# Nanobody variants against Rhipicephalus enhancer of mRNA-decapping protein 4

Target sequence: MAFLQALSVADPAIVVSTCEMVCPTIAIGKDPCPLEQPVLLSLIELLCADLATRTAIKLKYLEEAVLSLNGENTVTPERRNAVLMRLFQKIKELLKQSPPHDMERVAKRLILVTQSALNC

Starting nanobody, numbered sequentially along the chain: DVQLQESGGGLVQAGGSLRLSCAASGSVDSFKLMGWWRQAPGKEREFVARINSRGGTLLADSVKGRFTISIDSAENTLALQMNRLKPEDTAVYYCFAPDDDEYWGQGTQVTVSS

In silico complex, binder last:
Amino acid sequence: MAFLQALSVADPAIVVSTCEMVCPTIAIGKDPCPLEQPVLLSLIELLCADLATRTAIKLKYLEEAVLSLNGENTVTPERRNAVLMRLFQKIKELLKQSPPHDMERVAKRLILVTQSALNC
Amino acid sequence: DVQLQESGGGLVQAGGSLRLSCAASGSVDSFKLMGWWRQAPGKEREFVARINSRGGTLLADSVKGRFTISIDSAENTLALQMNRLKPEDTAVYYCFAPDDDEYWGQGTQVTVSS
């Protein structure tokens, strides 16, 4: 519920602040996922737009969101691939900046998780 | 340190079926994600299918409707059921489990003849 309200405002600062208050497993990592697939993609797109600030929490949420993507027809393959390709490129840019070791490990894992969702 | 071992590969005629299995040294239920990738000669590895710890699945467009991925918790294995196989499905199939470290199996050869 808080994520839907934050996303409807489309304010990255409010969305990230909401992410900092709830862990990703509780917010989106449940079965069934409380967020619809279009909402998950919007969250991914919003969080990956700037990975230079509050990076650690953004990466945790991005991983959980990409893990929660499925093959439902609620989103076009073109939109899904566009968002995921943008995420992929942003993670590669982050990795070029030689981030701290634990952040680097999460970012490298997220590349593989994102690749396993492209063209699906 | 996790080890993954594939089995079930072989030679099959087009239109046939195979079931691949991947045994894990750790509990398959402990991974956030498990999946299958494949590599044909002279090509880069390509994604085939994945399953998350909640049972949600995702399959590459090239195999949708023909392949099914599942976890058998009782046998502690990941499975890939492959139906209506085509010659272009010929590849080495790798079990995959990304975690703190990236884990891959040794691969099992699948060959589909016309």

All structures and binding outcomes here come from computation, not experiment.

## Arg54Lys

Arg54Lys was predicted to weaken binding greatly. In the binder's CDR2, Arg54 had hydrogen-bonded to target Ser68 and the backbone of Ile28 and Gly29, while lying against the Gly29 to Asp31 loop. Lysine keeps the charge but offers fewer hydrogen-bond donors. The variant could not be placed reliably on the target, so the cause remained uncertain.

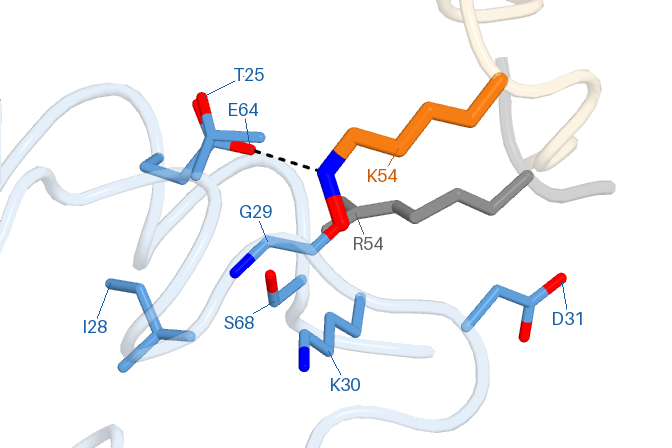
Arg54Lys (old side chain gray, new orange) beside target residues (blue) including Gly29, Asp31 and Ser68. Throughout, dashed lines are the polar contacts of just the one model drawn; the text follows the consensus of the predictions, so the two can differ.

## Lys32Leu/Thr57Leu

With Lys32Leu/Thr57Leu, the modelled interaction became much weaker. Lys32 in CDR1 had formed a salt bridge with target Glu64 and rested on Leu67, whereas Thr57 in CDR2 only grazed Asn70 and Gly71. Leucine cannot form that bridge, a plausible cost, but no dependable complex emerged and neither change was tested alone.

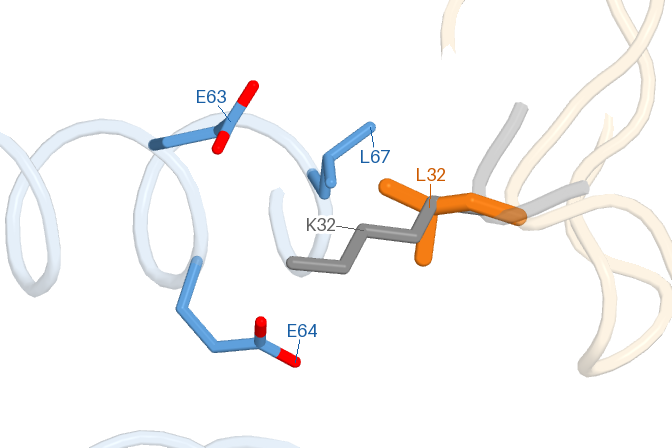
Lys32Leu with target Glu63, Glu64 and Leu67.

## Thr57Trp/Asp99Pro

Thr57Trp/Asp99Pro underperformed badly in silico. Neither original residue made much contact, with Asp99 in CDR3 just brushing target Arg109. Tryptophan adds bulk and proline restricts the backbone, but with no credible binding mode, the contacts did not explain the result.

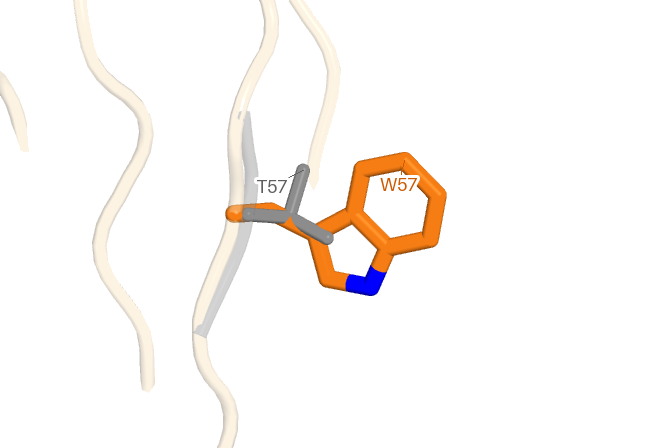
Thr57Trp laid onto the parent's pose, with no target residue near enough to draw.

## Arg50Lys/Phe96Ser

Arg50Lys/Phe96Ser was predicted to be strongly deleterious. Arg50 in CDR2 had hydrogen-bonded to target Ser116 and the backbone of Val66 and Val113, and Phe96 in CDR3 had lain against Leu112. The variant, which had no reliable placement, may have suffered from disturbing either the polar network or the hydrophobic contact.

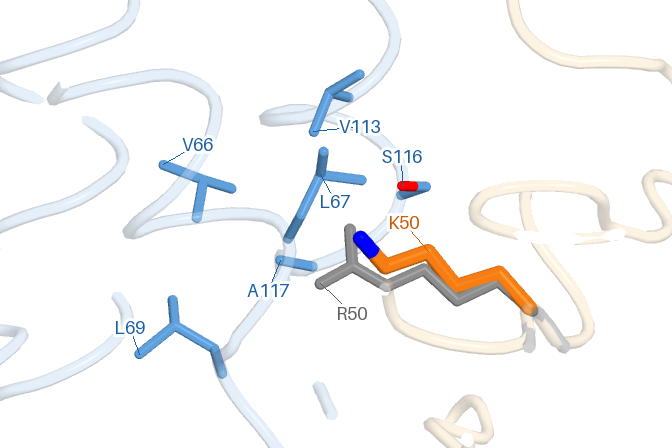
Arg50Lys laid onto the parent's pose, near target Val66, Val113 and Ser116.

## Asp100His/Asp101Asn

Asp100His/Asp101Asn was far inferior by the score and gave no trustworthy complex. In CDR3, Asp100 had hydrogen-bonded through its backbone to target Arg105, which Asp101 touched lightly. Removing both negative charges beside the target's Arg105 and Arg109 may have reduced electrostatic attraction. The starting nanobody remained the parent sequence.

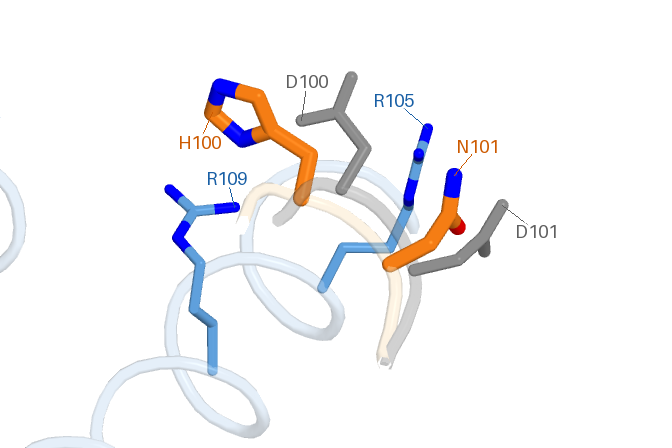
Asp100His/Asp101Asn laid onto the parent's pose, by target Arg105 and Arg109.

## Leu33Val/Glu102Val

Leu33Val/Glu102Val was predicted to strengthen binding and became the parent sequence. Val33 in CDR1 kept leucine's contact with target Leu67. In CDR3, Glu102 had lain against Leu112, and Val102 reached both Leu112 and Arg109. Binder Trp37 also gained Leu112 and the Asp100 backbone bonded to Arg109, although Arg54 lost its bond to Ile28 and Arg50 its packing on Ser116. A nonpolar neighbor probably suits Leu112 better than a carboxylate, though the changes were not separated.

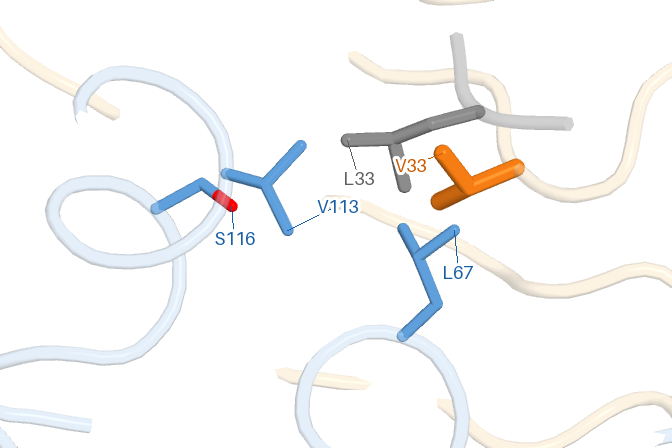
Leu33Val with target Leu67, Val113 and Ser116.

## Arg50Lys

Arg50Lys alone made the modelled interaction far weaker, again leaving no convincing complex. Arginine's branched guanidinium group can donate hydrogen bonds in several directions, here to target Val66, Val113 and Ser116. Lysine's single amine probably could not span them, so positive charge alone appeared insufficient.

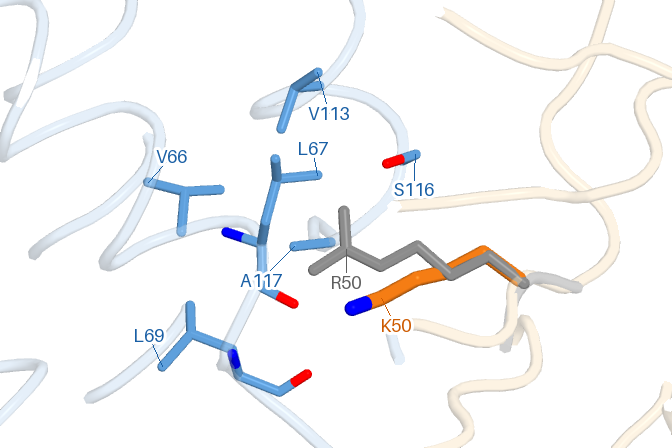
Arg50Lys laid onto the parent's pose, among target Val66, Leu69, Val113 and Ser116.

## Asn52Asp

A large predicted loss of binding followed Asn52Asp. Asn52 in CDR2 had hydrogen-bonded to the backbone of target Leu67, which aspartate scarcely reached. Binder Arg50 also lost its bond to Val66, Leu58 lost contact with Asn70, and Lys64 no longer rested on Cys120. The likely explanation is that an amide can donate a hydrogen bond to a backbone carbonyl, while a carboxylate cannot.

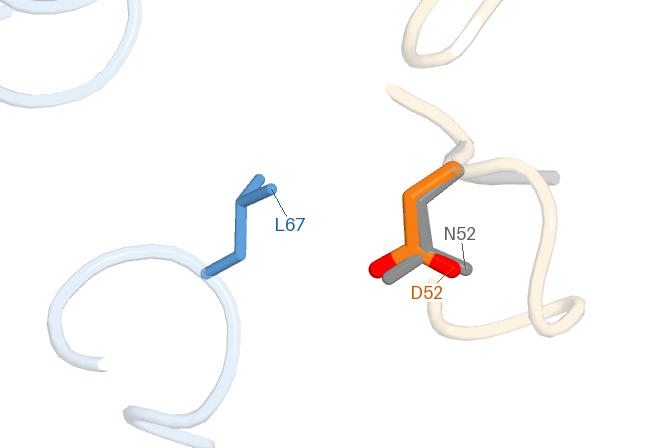
Asn52Asp near target Leu67, with the old binder laid onto the new pose.

## Asn52Asp/Leu58Asn

Asn52Asp/Leu58Asn also fell far below the parent in silico, and its placement was uncertain. Besides removing the Asn52 donor, it put a polar residue where CDR2's Leu58 had nestled among target Leu69, Asn70, Ala117 and Cys120. Since Asn52Asp was already deleterious in prediction, this variant said little about position 58.

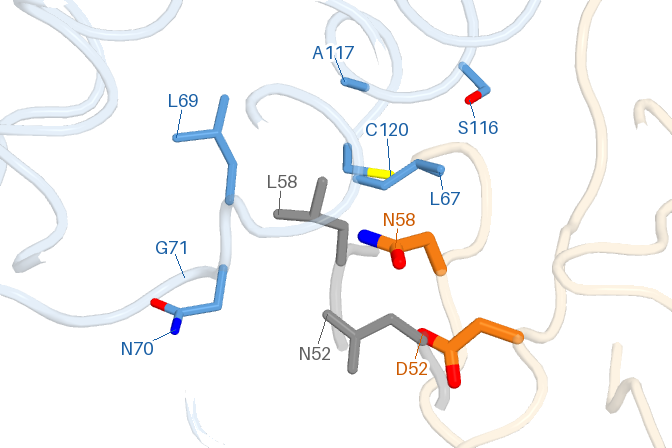
Asn52Asp/Leu58Asn with target Leu67, Asn70, Ala117 and Cys120.

## Pro98Met

Pro98Met was predicted to be beneficial and was carried forward. Pro98 in CDR3 had contacted target Arg109 and Val113; methionine kept both and extended to Leu67. Its long, flexible side chain probably covered more of this nonpolar patch. Binder Lys32 switched its salt bridge from Glu64 to Glu63 and came near the like-charged Arg109, while the Asp99 backbone lost a bond to Arg109.

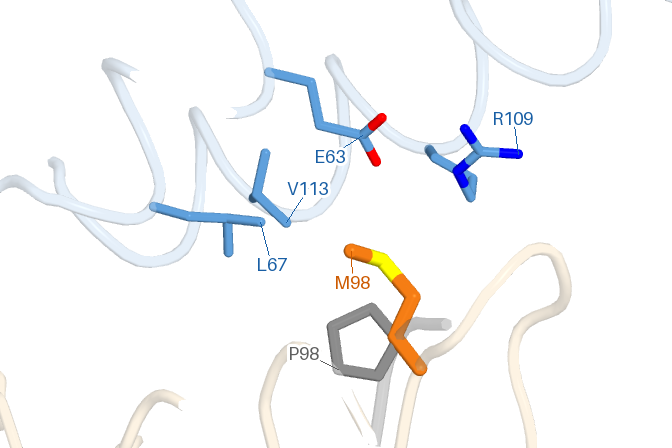
Pro98Met with target Glu63, Leu67, Arg109 and Val113.

## Gly56Arg/Leu58Glu/Met98Leu

The modelled interaction weakened with Gly56Arg/Leu58Glu/Met98Leu. Gly56 in CDR2 had no lasting contact, whereas arginine formed a salt bridge with target Asp31 and bonded to the Leu67 backbone. However, Glu58 kept only Asn70, Leu98 kept only Arg109, and binder Arg50 lost its bonds to Val66 and Val113. These losses apparently outweighed the new polar contacts, though no single change could be blamed.

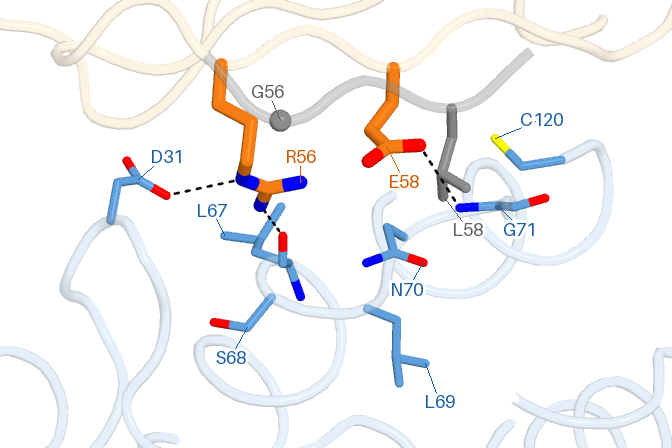
Gly56Arg/Leu58Glu with target Asp31, Leu67, Asn70 and Cys120.

## Leu58Val

Leu58Val was inferior to the parent sequence by the score. The shorter valine retained target Cys120 but lost Leu69, Asn70 and Ala117, and binder Arg50 again lost its bonds to Val66 and Val113. Hydrophobicity alone seemed inadequate here: leucine's reach may also help seat the neighboring hydrogen bonds.

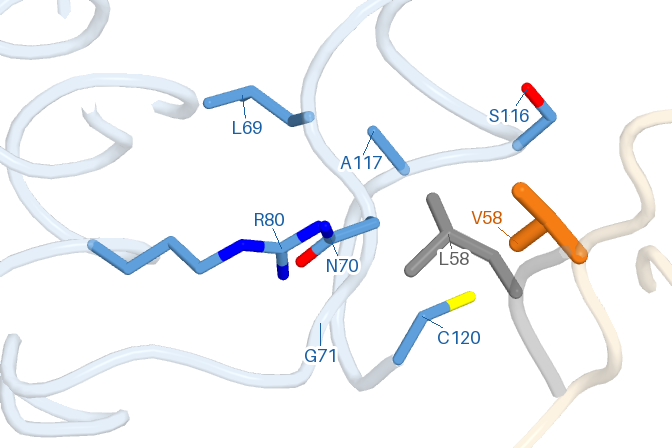
Leu58Val with target Leu69, Asn70, Ala117 and Cys120.

## Leu59Glu/Phe96Met/Asp101Glu

Leu59Glu/Phe96Met/Asp101Glu was predicted to be neutral and was not kept. Position 59 in CDR2 stayed peripheral, near target Cys120, and Glu101 preserved the salt bridge that Asp101 made with Arg105 in this parent. Met96 lacked phenylalanine's contact with Leu112. Elsewhere, binder Arg50 gained a bond to the Leu69 backbone and Lys64 lost its packing on Cys120. Either these positions were tolerant or their effects cancelled.

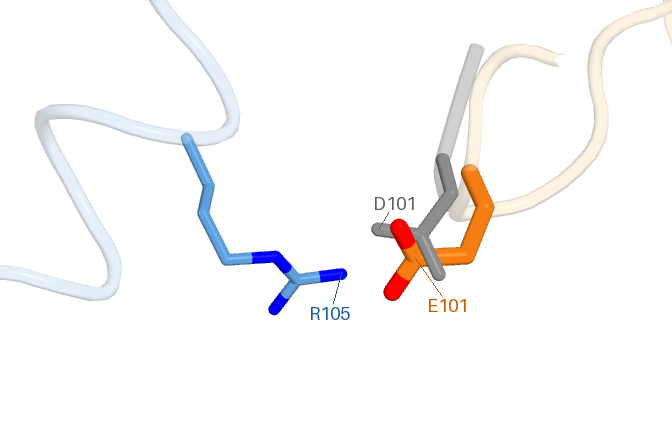
Asp101Glu beside target Arg105.

## Asn52Asp/Arg54Lys/Met98Ile

Asn52Asp/Arg54Lys/Met98Ile underperformed in silico. Asp52 again lacked the bond to target Leu67. Lys54 still contacted Gly29 and Asp31, but lost arginine's contacts with Lys30 and Ser68 and its salt bridge with Glu64. Ile98 kept Arg109 and exchanged Leu67 and Val113 for Leu112. Each change thus loosened the hold on the region around Leu67, although their shares could not be assigned.

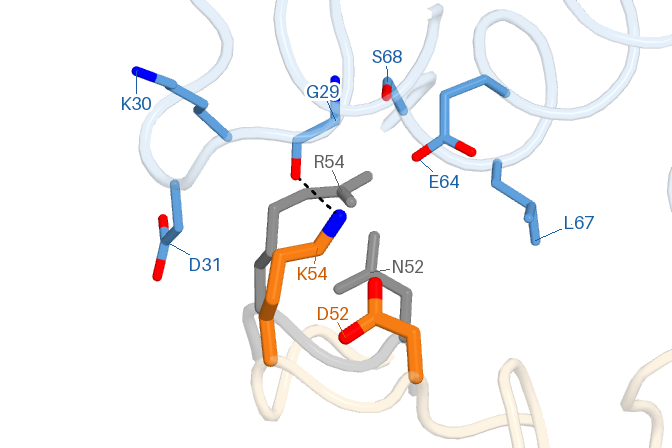
Asn52Asp/Arg54Lys with target Gly29, Asp31, Glu64, Leu67 and Ser68.

## Arg54Thr

Arg54Thr left predicted binding essentially unchanged, and the parent was retained. Threonine merely rested on target Asp31, giving up the Glu64 salt bridge and the bonds to Gly29 and Ser68. Arginine's extensive contacts therefore seemed to add little in this parent. Contacts did not explain why threonine was tolerated when lysine, in the starting sequence, was not.

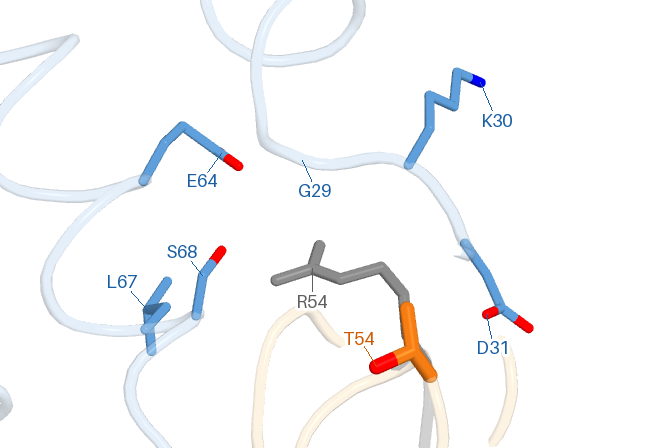
Arg54Thr with target Gly29, Asp31, Glu64 and Ser68.

## Leu58Asn

On its own, Leu58Asn was predicted to weaken binding. Asparagine bonded to the backbone of target Ser116 and kept Cys120, but left Leu69, Asn70 and Ala117. Binder Arg50, Asn52 and Arg54 lost their bonds to Val113, Leu67 and Ser68, respectively. A new hydrogen bond apparently could not replace leucine's nonpolar fit.

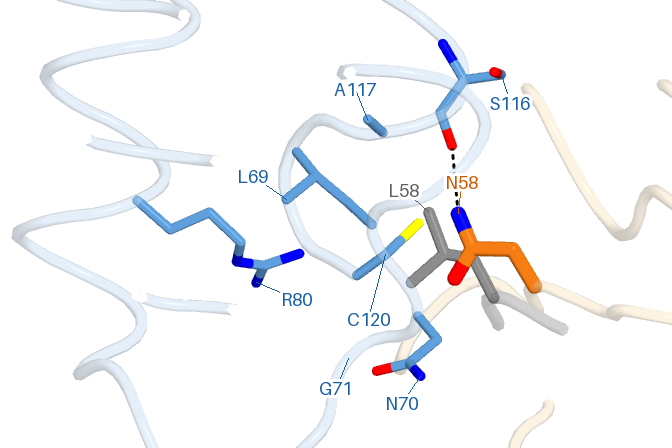
Leu58Asn with target Leu69, Asn70, Ser116, Ala117 and Cys120.

## Arg50Thr/Asn52Lys/Arg54Phe

Arg50Thr/Asn52Lys/Arg54Phe made the modelled interaction much weaker. Lys52, still a donor, kept the bond to target Leu67, but Thr50 only skimmed Ser116 and Phe54 hardly met Asp31. Binder Lys64 also lost hold of Cys120. Given the result for Arg50Lys, losing the Arg50 network was a likely contributor, though it was not isolated here.

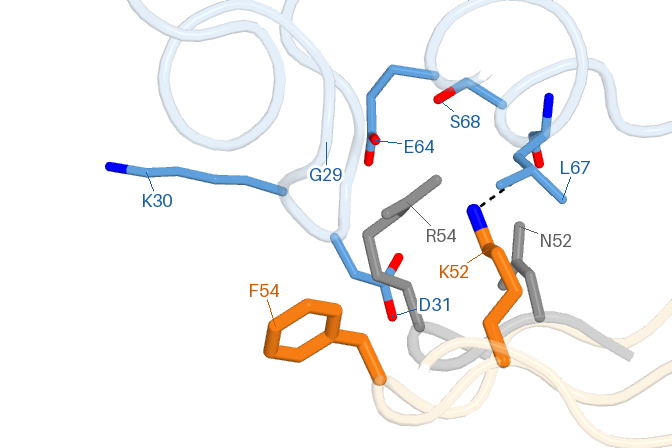
Asn52Lys/Arg54Phe with target Asp31, Glu64, Leu67 and Ser68.

## Val33Leu/Arg54His/Gly56Ser

Val33Leu/Arg54His/Gly56Ser outperformed the parent in silico and replaced it. The restored Leu33 still contacted target Leu67. His54 kept the Gly29 backbone bond and the packing on Lys30 and Asp31, while dropping Glu64 and Ser68. Ser56 lightly met Leu69 and Asn70, where glycine had made no stable contact. Binder Arg50 gained a bond to the Leu69 backbone and packed against Ser116 again. Better seating of Arg50 may have helped, but no individual change could be credited.

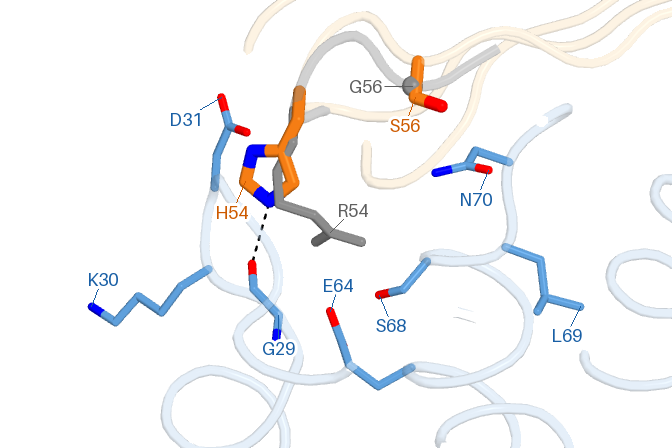
Arg54His/Gly56Ser with target Gly29, Lys30, Asp31, Leu69 and Asn70.

## Ser56Asp/Leu59Phe/Asp101Gly

Ser56Asp/Leu59Phe/Asp101Gly was about level with the parent by the score and was not adopted. Asp56 settled against target Asn70, Phe59 stayed at the margin near Asn119 and Cys120, and Gly101 gave up the Arg105 salt bridge. That bridge appeared dispensable, unless the other changes compensated for it.

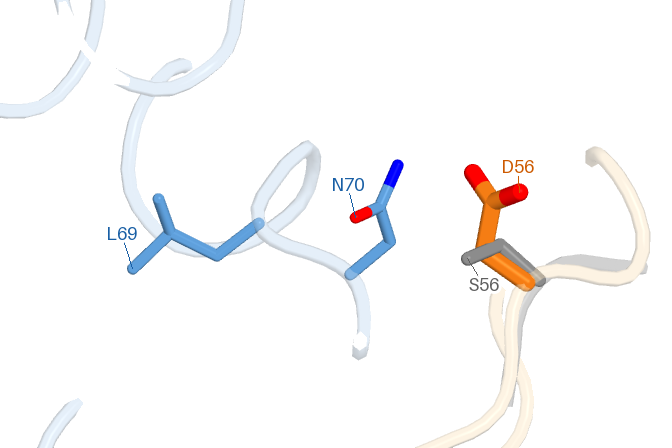
Ser56Asp with target Leu69 and Asn70.

## The design and its target

The best design carried Arg54His/Gly56Ser/Pro98Met/Glu102Val relative to the start. It was predicted to bind far more strongly than the starting nanobody, with a confidently modelled interface.

Final sequence: DVQLQESGGGLVQAGGSLRLSCAASGSVDSFKLMGWWRQAPGKEREFVARINSHGSTLLADSVKGRFTISIDSAENTLALQMNRLKPEDTAVYYCFAMDDDVYWGQGTQVTVSS

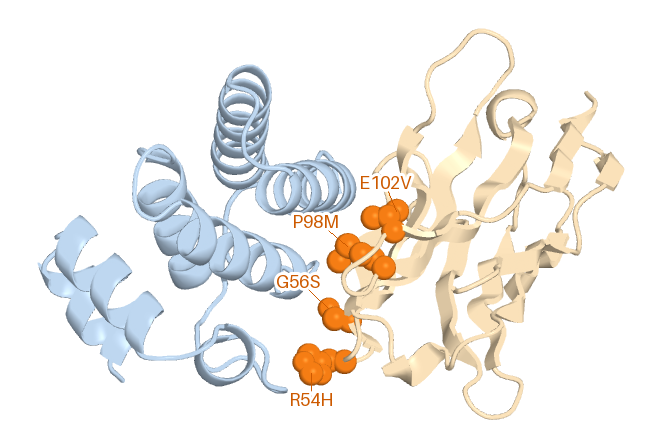
The whole final complex, with the target pale blue, the binder pale orange and side chains that differ from the start as orange spheres.

The predictions favored hydrogen-bond donors aimed at the target's backbone, surrounded by well-fitting nonpolar side chains. In the binder, that meant arginine at 50, bridging target Val66, Leu69, Val113 and Ser116, and a donor such as asparagine at 52 for Leu67. Leucine suited position 58, against Asn70, Ala117 and Cys120, and methionine suited 98, across Leu67, Arg109 and Val113. Binder Val102 joined Trp37, Phe96 and Trp104 around target Leu112, while framework Phe47, Asp61 and Lys64 held the target's C-terminal end, although those framework residues were never varied.

Binder positions 54, 56, 59 and 101 appeared more permissive, and added or lost salt bridges were poor guides to predicted binding. The modelling argued against replacing Arg50, even with lysine, against aspartate at 52 or lysine at 54, and against a shorter or polar residue at 58. With less certainty, because the changes came in combination, it also favored keeping Lys32, avoiding bulky residues at 57, and retaining some negative charge in CDR3 near target Arg105 and Arg109.